# Minibinder variants against a bacterial DUF2283 domain-containing protein

The target is a bacterial DUF2283 domain-containing protein.

Target sequence: MEAVKILEKREKIDWEYDKEGDVLYLSIGKPRKATGVDIGQGVIVRYDEKKKEVVGLTVLGVRSKLLENLKKS

Starting binder sequence: GPEPPLGEGEERLLRLASEPPPEAYLGFRRDIARLLRGGARRYRRDEAVSRSLRAAARSFERSYERVYRELLRRRAQ

This is the structural model for those sequences.
Amino acid sequence: MEAVKILEKREKIDWEYDKEGDVLYLSIGKPRKATGVDIGQGVIVRYDEKKKEVVGLTVLGVRSKLLENLKKS
Amino acid sequence: GPEPPLGEGEERLLRLASEPPPEAYLGFRRDIARLLRGGARRYRRDEAVSRSLRAAARSFERSYERVYRELLRRRAQ
Repeated sequence: MEAVKILEKREKIDWEYDKEGDVLYLSIGKPRKATGVDIGQGVIVRYDEKKKEVVGLTVLGVRSKLLENLKKS
Repeated sequence: GPEPPLGEGEERLLRLASEPPPEAYLGFRRDIARLLRGGARRYRRDEAVSRSLRAAARSFERSYERVYRELLRRRAQ
């Protein structure tokens, strides 16, 4: 397994936050066609089926999650 | 070496973190990374997906470190 190659891959991460919807979009590398996969707790992973790679994520309820972290503190 | 400027999305996330205390921002980093690694365990039968989710968690943590360093720099002002 080429885990070292994966760890050394320096993909650019682009972040976009939709304040109205409270949604964070994170893209890894250049934009690519992808399928959304719900992995729970308001996190949707964008997965490139052809290359079998995660290419982004969508986080719902960002402010809610931040507030919950304050309560746990 | 000099770091590239933050992108628009990174600037928006920094503003979001500045409204709540920085401690909430660190908790968010930990929680999102934990969720990605939990997804890797959920999809463990698909090695390509599982490995990609673990890699995404590390990439998220590294990118987030740049945003957190900028937050600390702004607080020192």

All structures and binding effects described here are computed, not measured.

## Step 1: R30Y, D31N, F60L

Together, R30Y, D31N and F60L are predicted to weaken binding relative to the starting design, which remains the reference. Originally, binder Arg30 grazes target Asn69, binder Asp31 hydrogen-bonds to it, and binder Phe60 rests against target Trp15 and Leu26. The variant cannot be placed reliably, so the cause is unresolved.

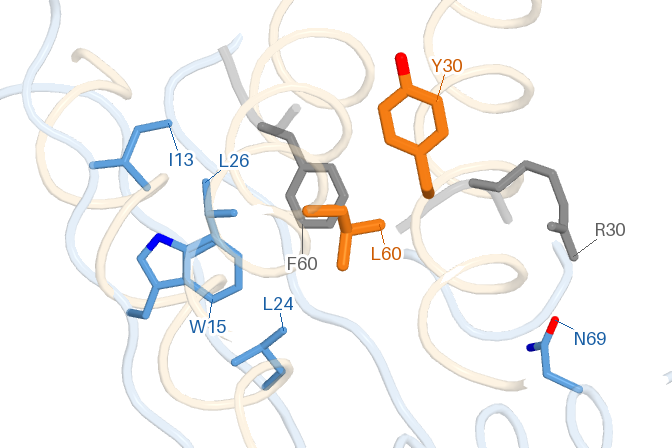
F60L and R30Y overlaid on the reference pose near target Trp15, Leu26 and Asn69, with old side chains gray, new ones orange and target residues blue. Each close-up shows one of several predicted models, with close polar atoms joined by dashes; the discussion ignores those that don't recur across predictions.

## Step 2: R62Y

With R62Y, predicted binding gets worse. Binder Arg62 only brushes target Leu7, and the tyrosine variant has no dependable pose, so the contacts do not explain the loss.

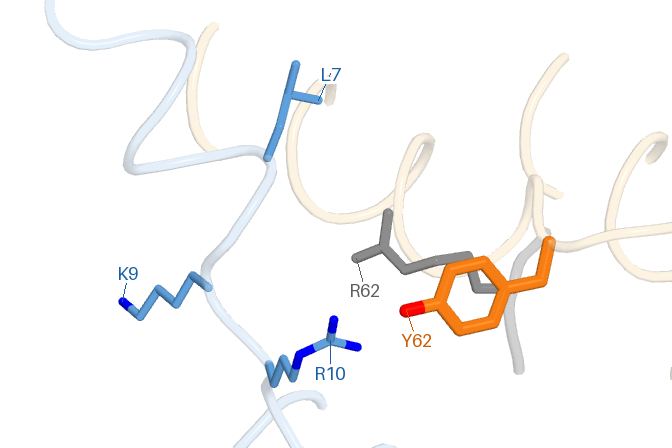
R62Y overlaid on the reference pose near target Leu7, Lys9 and Arg10.

## Step 3: E19Y, R30L, A48E

The E19Y, R30L and A48E variant is modelled as a weaker binder, of uncertain placement. It removes the salt bridge from binder Glu19 to target Arg63, a plausible cost. The changes beside target Asn69 (binder position 30) and Lys52 (binder position 48) may also contribute.

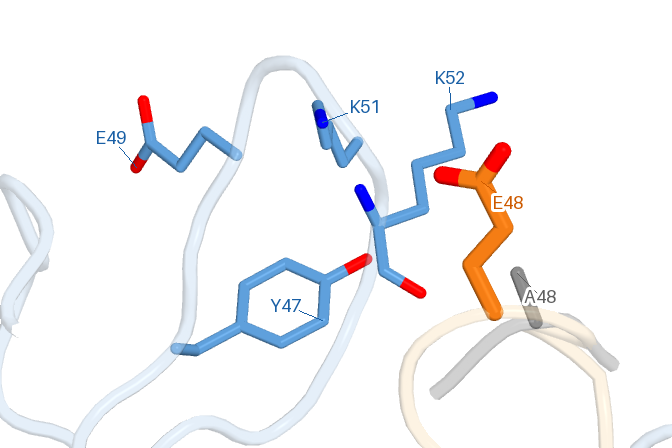
A48E overlaid on the reference pose near target Tyr47 and Lys52.

## Step 4: F60E

With F60E present, the binder's hold is expected to loosen. No reliable complex emerges, but a carboxylate probably suits target Trp15 and Leu26 poorly compared with the nonpolar ring it replaces.

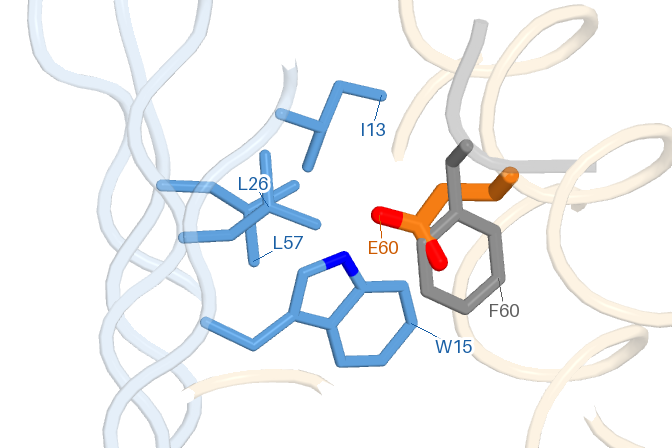
F60E overlaid on the reference pose near target Trp15 and Leu26.

## Step 5: E10S

Grafting E10S onto the reference leaves its predicted grip about the same, and the mutation is not kept. Binder Glu10 lies against target Trp15, which serine scarcely reaches. The salt bridge from binder Glu19 to target Arg63 also disappears, suggesting that neither contact is decisive here.

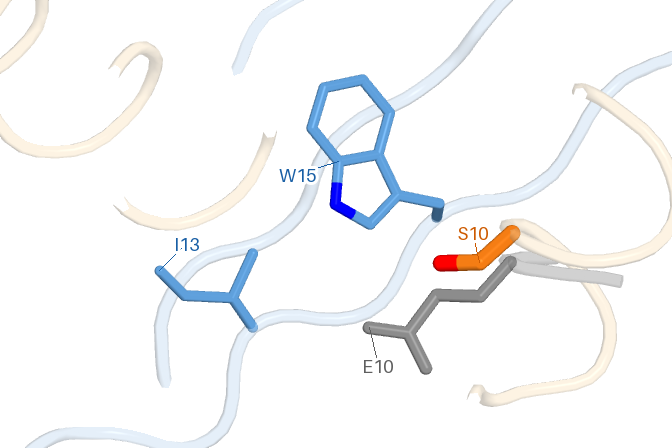
E10S beside target Ile13 and Trp15.

## Step 6: P20L, I32Y

P20L with I32Y is predicted to weaken binding. In the reference, binder Pro20 meets target Leu66, and binder Ile32 meets target Val59. Tyrosine may be too bulky for the latter site, but the pose is uncertain and neither mutation is tested alone.

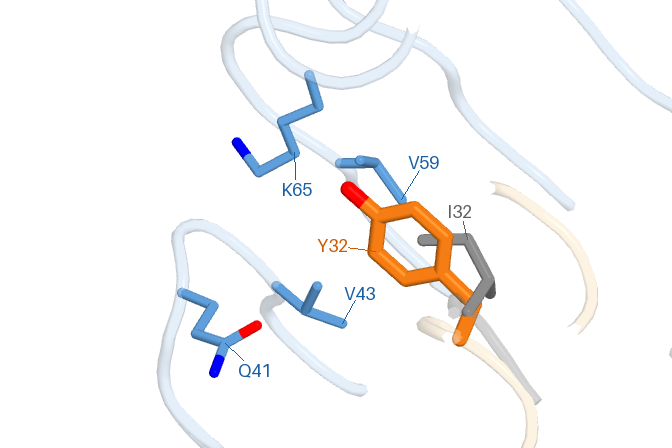
I32Y beside target Gln41, Val43, Val59 and Lys65.

## Step 7: A24F, R30S

For A24F with R30S, computed binding gets worse. Binder Ala24 nestles against target Leu66 and Leu70, while binder Arg30 only skims target Asn69. A phenyl ring could crowd the target helix, though no trustworthy pose confirms this.

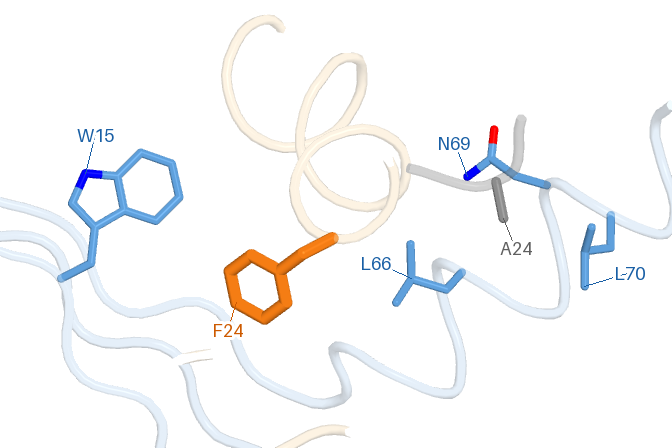
A24F overlaid on the reference pose near target Leu66, Asn69 and Leu70.

## Step 8: D31Y

The D31Y variant appears to be a weaker binder when modelled, so the starting design is still the reference. Its placement is unclear, but a large ring may be unable to reproduce the hydrogen bond from binder Asp31 to target Asn69.

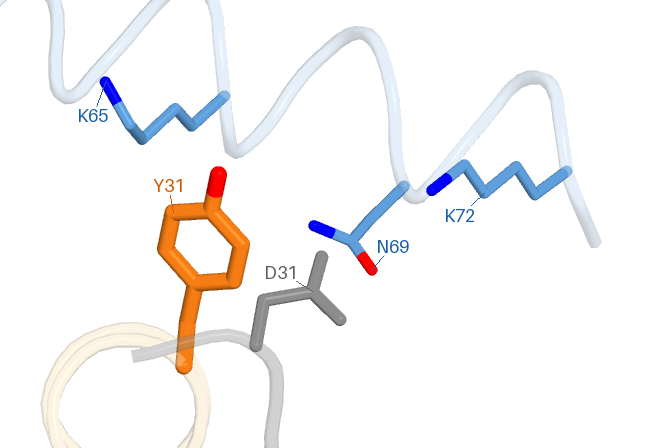
D31Y overlaid on the reference pose near target Lys65, Asn69 and Lys72.

## Step 9: P20F, D31E, V49L

With P20F, D31E and V49L present, the binder's hold is predicted to tighten greatly, and this variant becomes the reference. Binder Phe20 spreads over target Arg63, Leu66 and Leu67, where proline met only Leu66. Binder Glu31, one methylene longer than aspartate, keeps the hydrogen bond to target Asn69 and adds a salt bridge to target Lys65. Binder Leu49 stays against target Tyr47 and gains a backbone hydrogen bond to it.

Elsewhere, binder Leu13 and Leu36 reach target Leu24 and Ile39 respectively, while binder Arg12 leaves target Tyr17. Broader nonpolar coverage and charge pairing probably help, but the individual contributions cannot be separated.

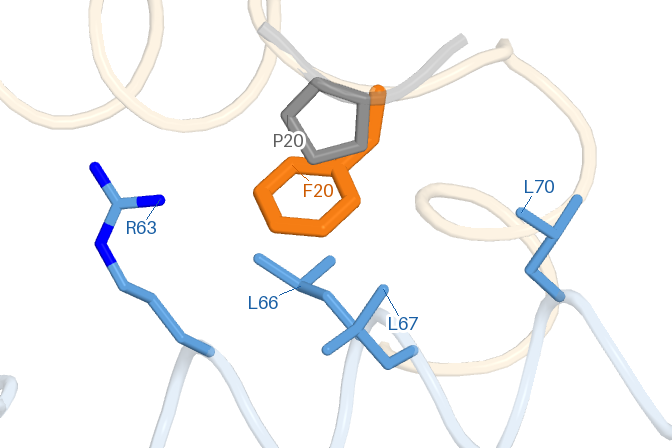
P20F beside target Arg63, Leu66, Leu67 and Leu70.

## Step 10: G38R

Adding G38R leaves the predicted grip essentially unchanged, and the reference stands. Binder Gly38 has no steady partner, and arginine merely grazes target Gln41, consistent with a peripheral position.

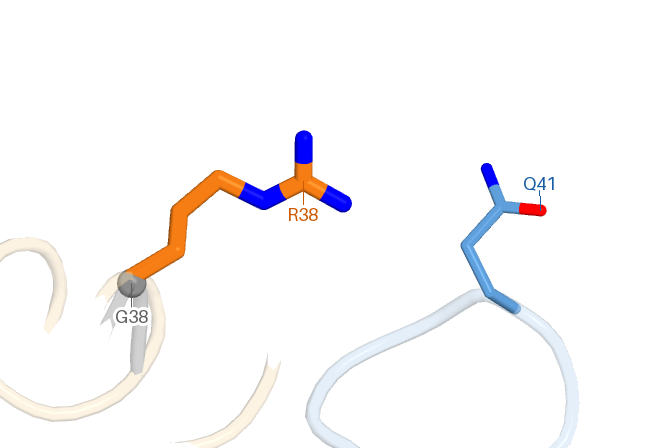
G38R beside target Gln41.

## Step 11: F20M, G27R, E31Q

F20M, G27R and E31Q together are predicted to weaken binding sharply. Binder Met20 retains target Leu66 and Leu67 but loses Arg63. Binder Gln31 still hydrogen-bonds to target Asn69 but, being neutral, forms no salt bridge with Lys65. Binder Arg27 adds hydrogen bonds to the target backbone at Asn69 and Lys72, which apparently fail to compensate.

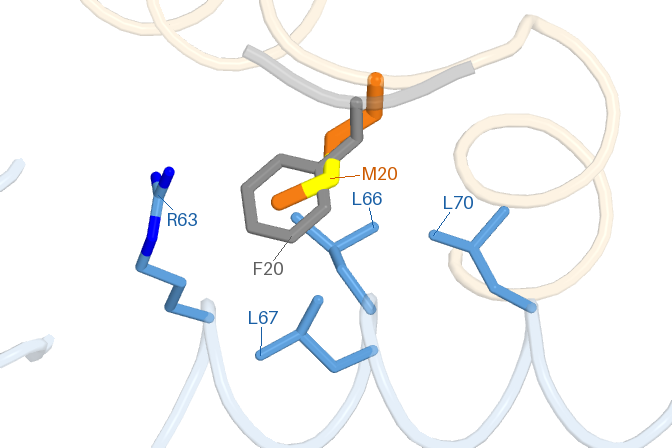
F20M beside target Arg63, Leu66 and Leu67.

## Step 12: L13F, L53R

With L13F and L53R, predicted binding gets better, and both enter the reference. Binder Phe13 keeps leucine's contacts with target Trp15 and Leu24 and extends to Val62, plausibly filling this hydrophobic site more completely. Binder position 53 switches from target Val45 to Ile39, which binder Leu36 no longer touches. This step alone cannot apportion the gain.

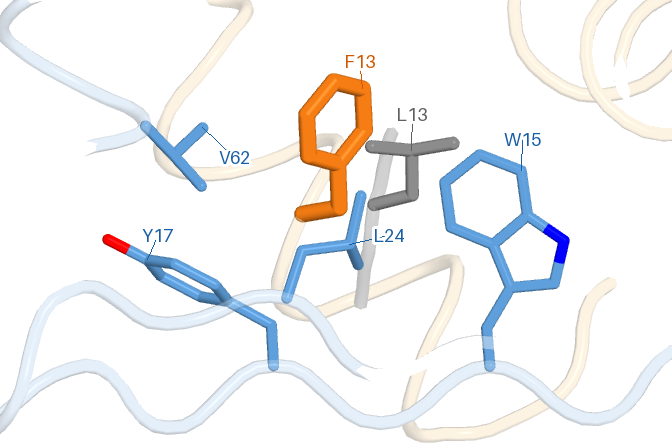
L13F beside target Trp15, Tyr17, Leu24 and Val62.

## Step 13: L35H

The modelled L35H variant seems no different as a binder and is not retained. Binder position 35 keeps target Val43 and exchanges Gln41 for Ile39, apparently an even trade.

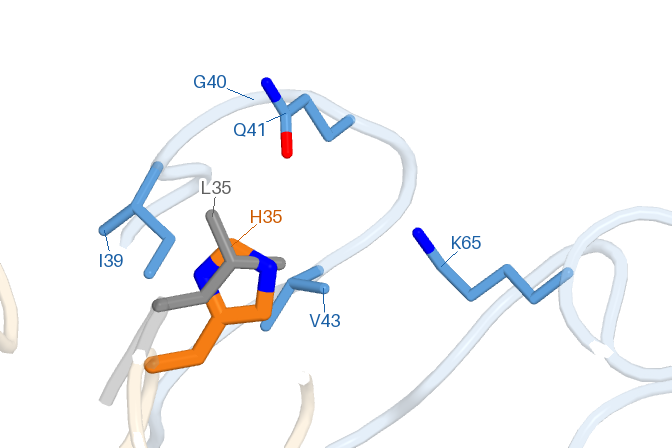
L35H beside target Ile39, Gln41 and Val43.

## Step 14: R53L

With R53L present, the hold is expected to tighten, giving a new reference. Binder Leu53 returns to target Val45, binder Leu36 and Arg42 settle against target Ile39, and Arg42 hydrogen-bonds to the backbone of target Asp38. Leucine seems to suit this nonpolar strand surface better than a charged side chain. The reversion also points to L13F as the source of the gain in step 12.

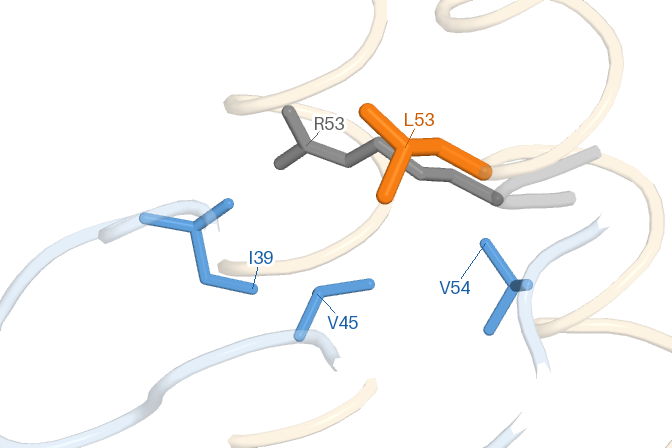
R53L beside target Ile39, Val45 and Val54.

## Step 15: S63A

Introducing S63A leaves the computed grip about where it was, so serine stays. Binder Ser63 hydrogen-bonds to target Trp15 and touches Ile13. Alanine sits against both without that bond, which therefore appears dispensable.

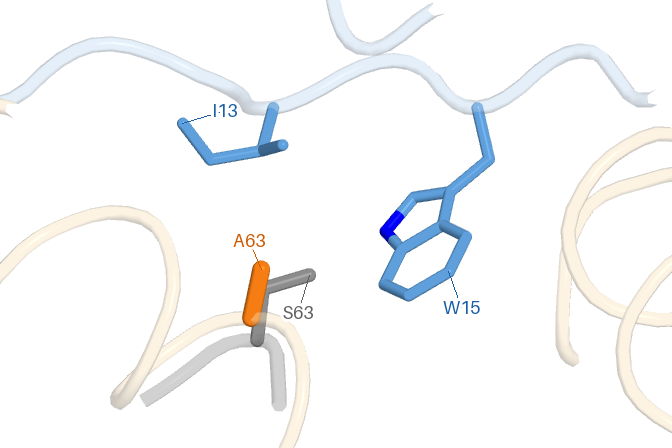
S63A beside target Ile13 and Trp15.

## Step 16: Y25L, F28Y, L36Y

Y25L, F28Y and L36Y together are predicted to weaken binding greatly. Binder Tyr28 keeps target Val62, Lys65 and Leu66 but loses Leu24 and Val59, perhaps because its hydroxyl is hard to bury. Binder Tyr36 extends beyond target Ile39 to Val45 and Leu57, and binder position 25 stays marginal. Any of the mutations could contribute.

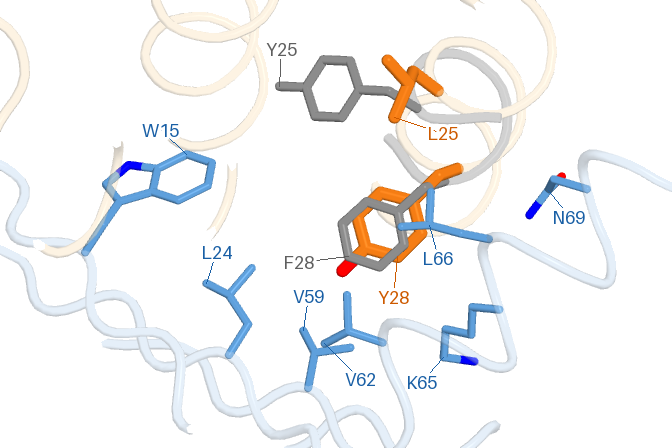
F28Y and Y25L beside target Leu24, Val59, Val62 and Leu66.

## Step 17: F13L, E19V, E31I

For F13L, E19V and E31I combined, predicted binding gets far worse. Binder Leu13 falls short of target Val62, while binder Val19 and Ile31 forfeit the salt bridges to target Arg63 and Lys65. Binder Leu16 also loses target Val62 and Arg63. These losses all fall on the target helix and may be cumulative.

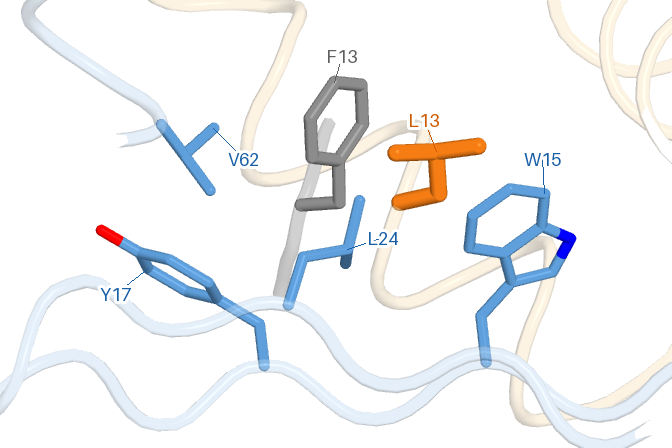
F13L beside target Trp15, Leu24 and Val62.

## Step 18: A24M, R62E

The A24M and R62E variant is modelled as a much weaker binder. Binder Met24 keeps target Leu70 but shifts from Leu66 to Asn69, whose hydrogen bond with binder Glu31 disappears. As in step 7, crowding is plausible but not isolated. Binder Glu62 removes a like-charge approach to target Arg10, yet makes no lasting contact of its own.

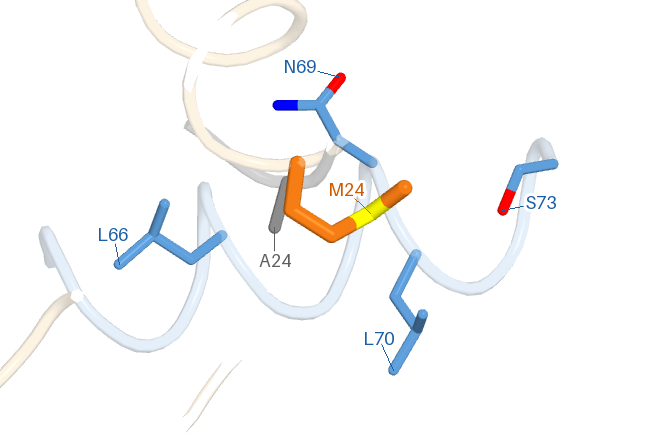
A24M beside target Leu66, Asn69 and Leu70.

## Step 19: G9W, L49V, S52K

With G9W, L49V and S52K present, the hold is predicted to loosen considerably. Binder Trp9 lies against target Trp15 and Glu16, which glycine only skimmed. However, binder Val49 loses the backbone hydrogen bond to target Tyr47, binder Lys52 pulls away from target Glu53, and binder Arg42 releases target Asp38. Poorer seating along the target strands may outweigh the added packing.

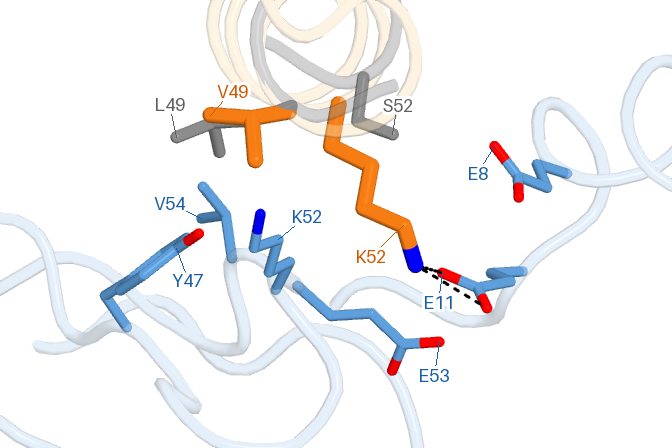
S52K and L49V near target Tyr47, Glu53 and Val54, with the old binder overlaid on the new pose.

## The best design and what the target favors

The best design overall is the reference from step 14. It carries L13F, P20F, D31E and V49L and is predicted to bind far better than the start, with a confidently modelled interface.

Final binder sequence: GPEPPLGEGEERFLRLASEFPPEAYLGFRREIARLLRGGARRYRRDEALSRSLRAAARSFERSYERVYRELLRRRAQ

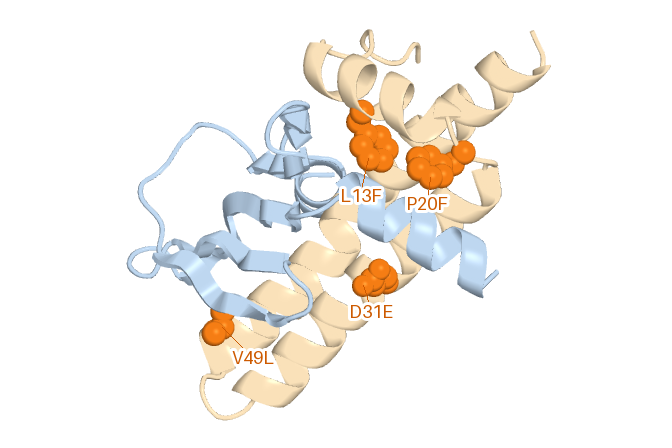
The final complex, with the target pale blue, the binder pale orange and side chains that differ from the start as orange spheres.

The predictions favor broad hydrophobic coverage. Binder Phe13 spans target Trp15, Leu24 and Val62, while binder Leu16, Phe20 and Phe28 surround target Leu66. Along the target strands, binder Leu49 meets Tyr47, Leu53 meets Val45, and Phe60 covers Leu26 and its neighbors. Glutamate at binder position 31 adds a polar link to target Lys65 and Asn69, and binder Glu19 pairs with target Arg63, though that bridge seems less critical.

The predictions disfavor arginine at binder position 53, glutamate at 60, and tyrosine at 31 or 62. Combined mutations suggest, less firmly, keeping position 24 small and avoiding tyrosine at 28 and 32. Positions 10, 35, 38 and 63 tolerate the mutations tried. Overall, the favored binder fills the nonpolar sites without crowding them and places acidic side chains beside the basic residues of the target helix.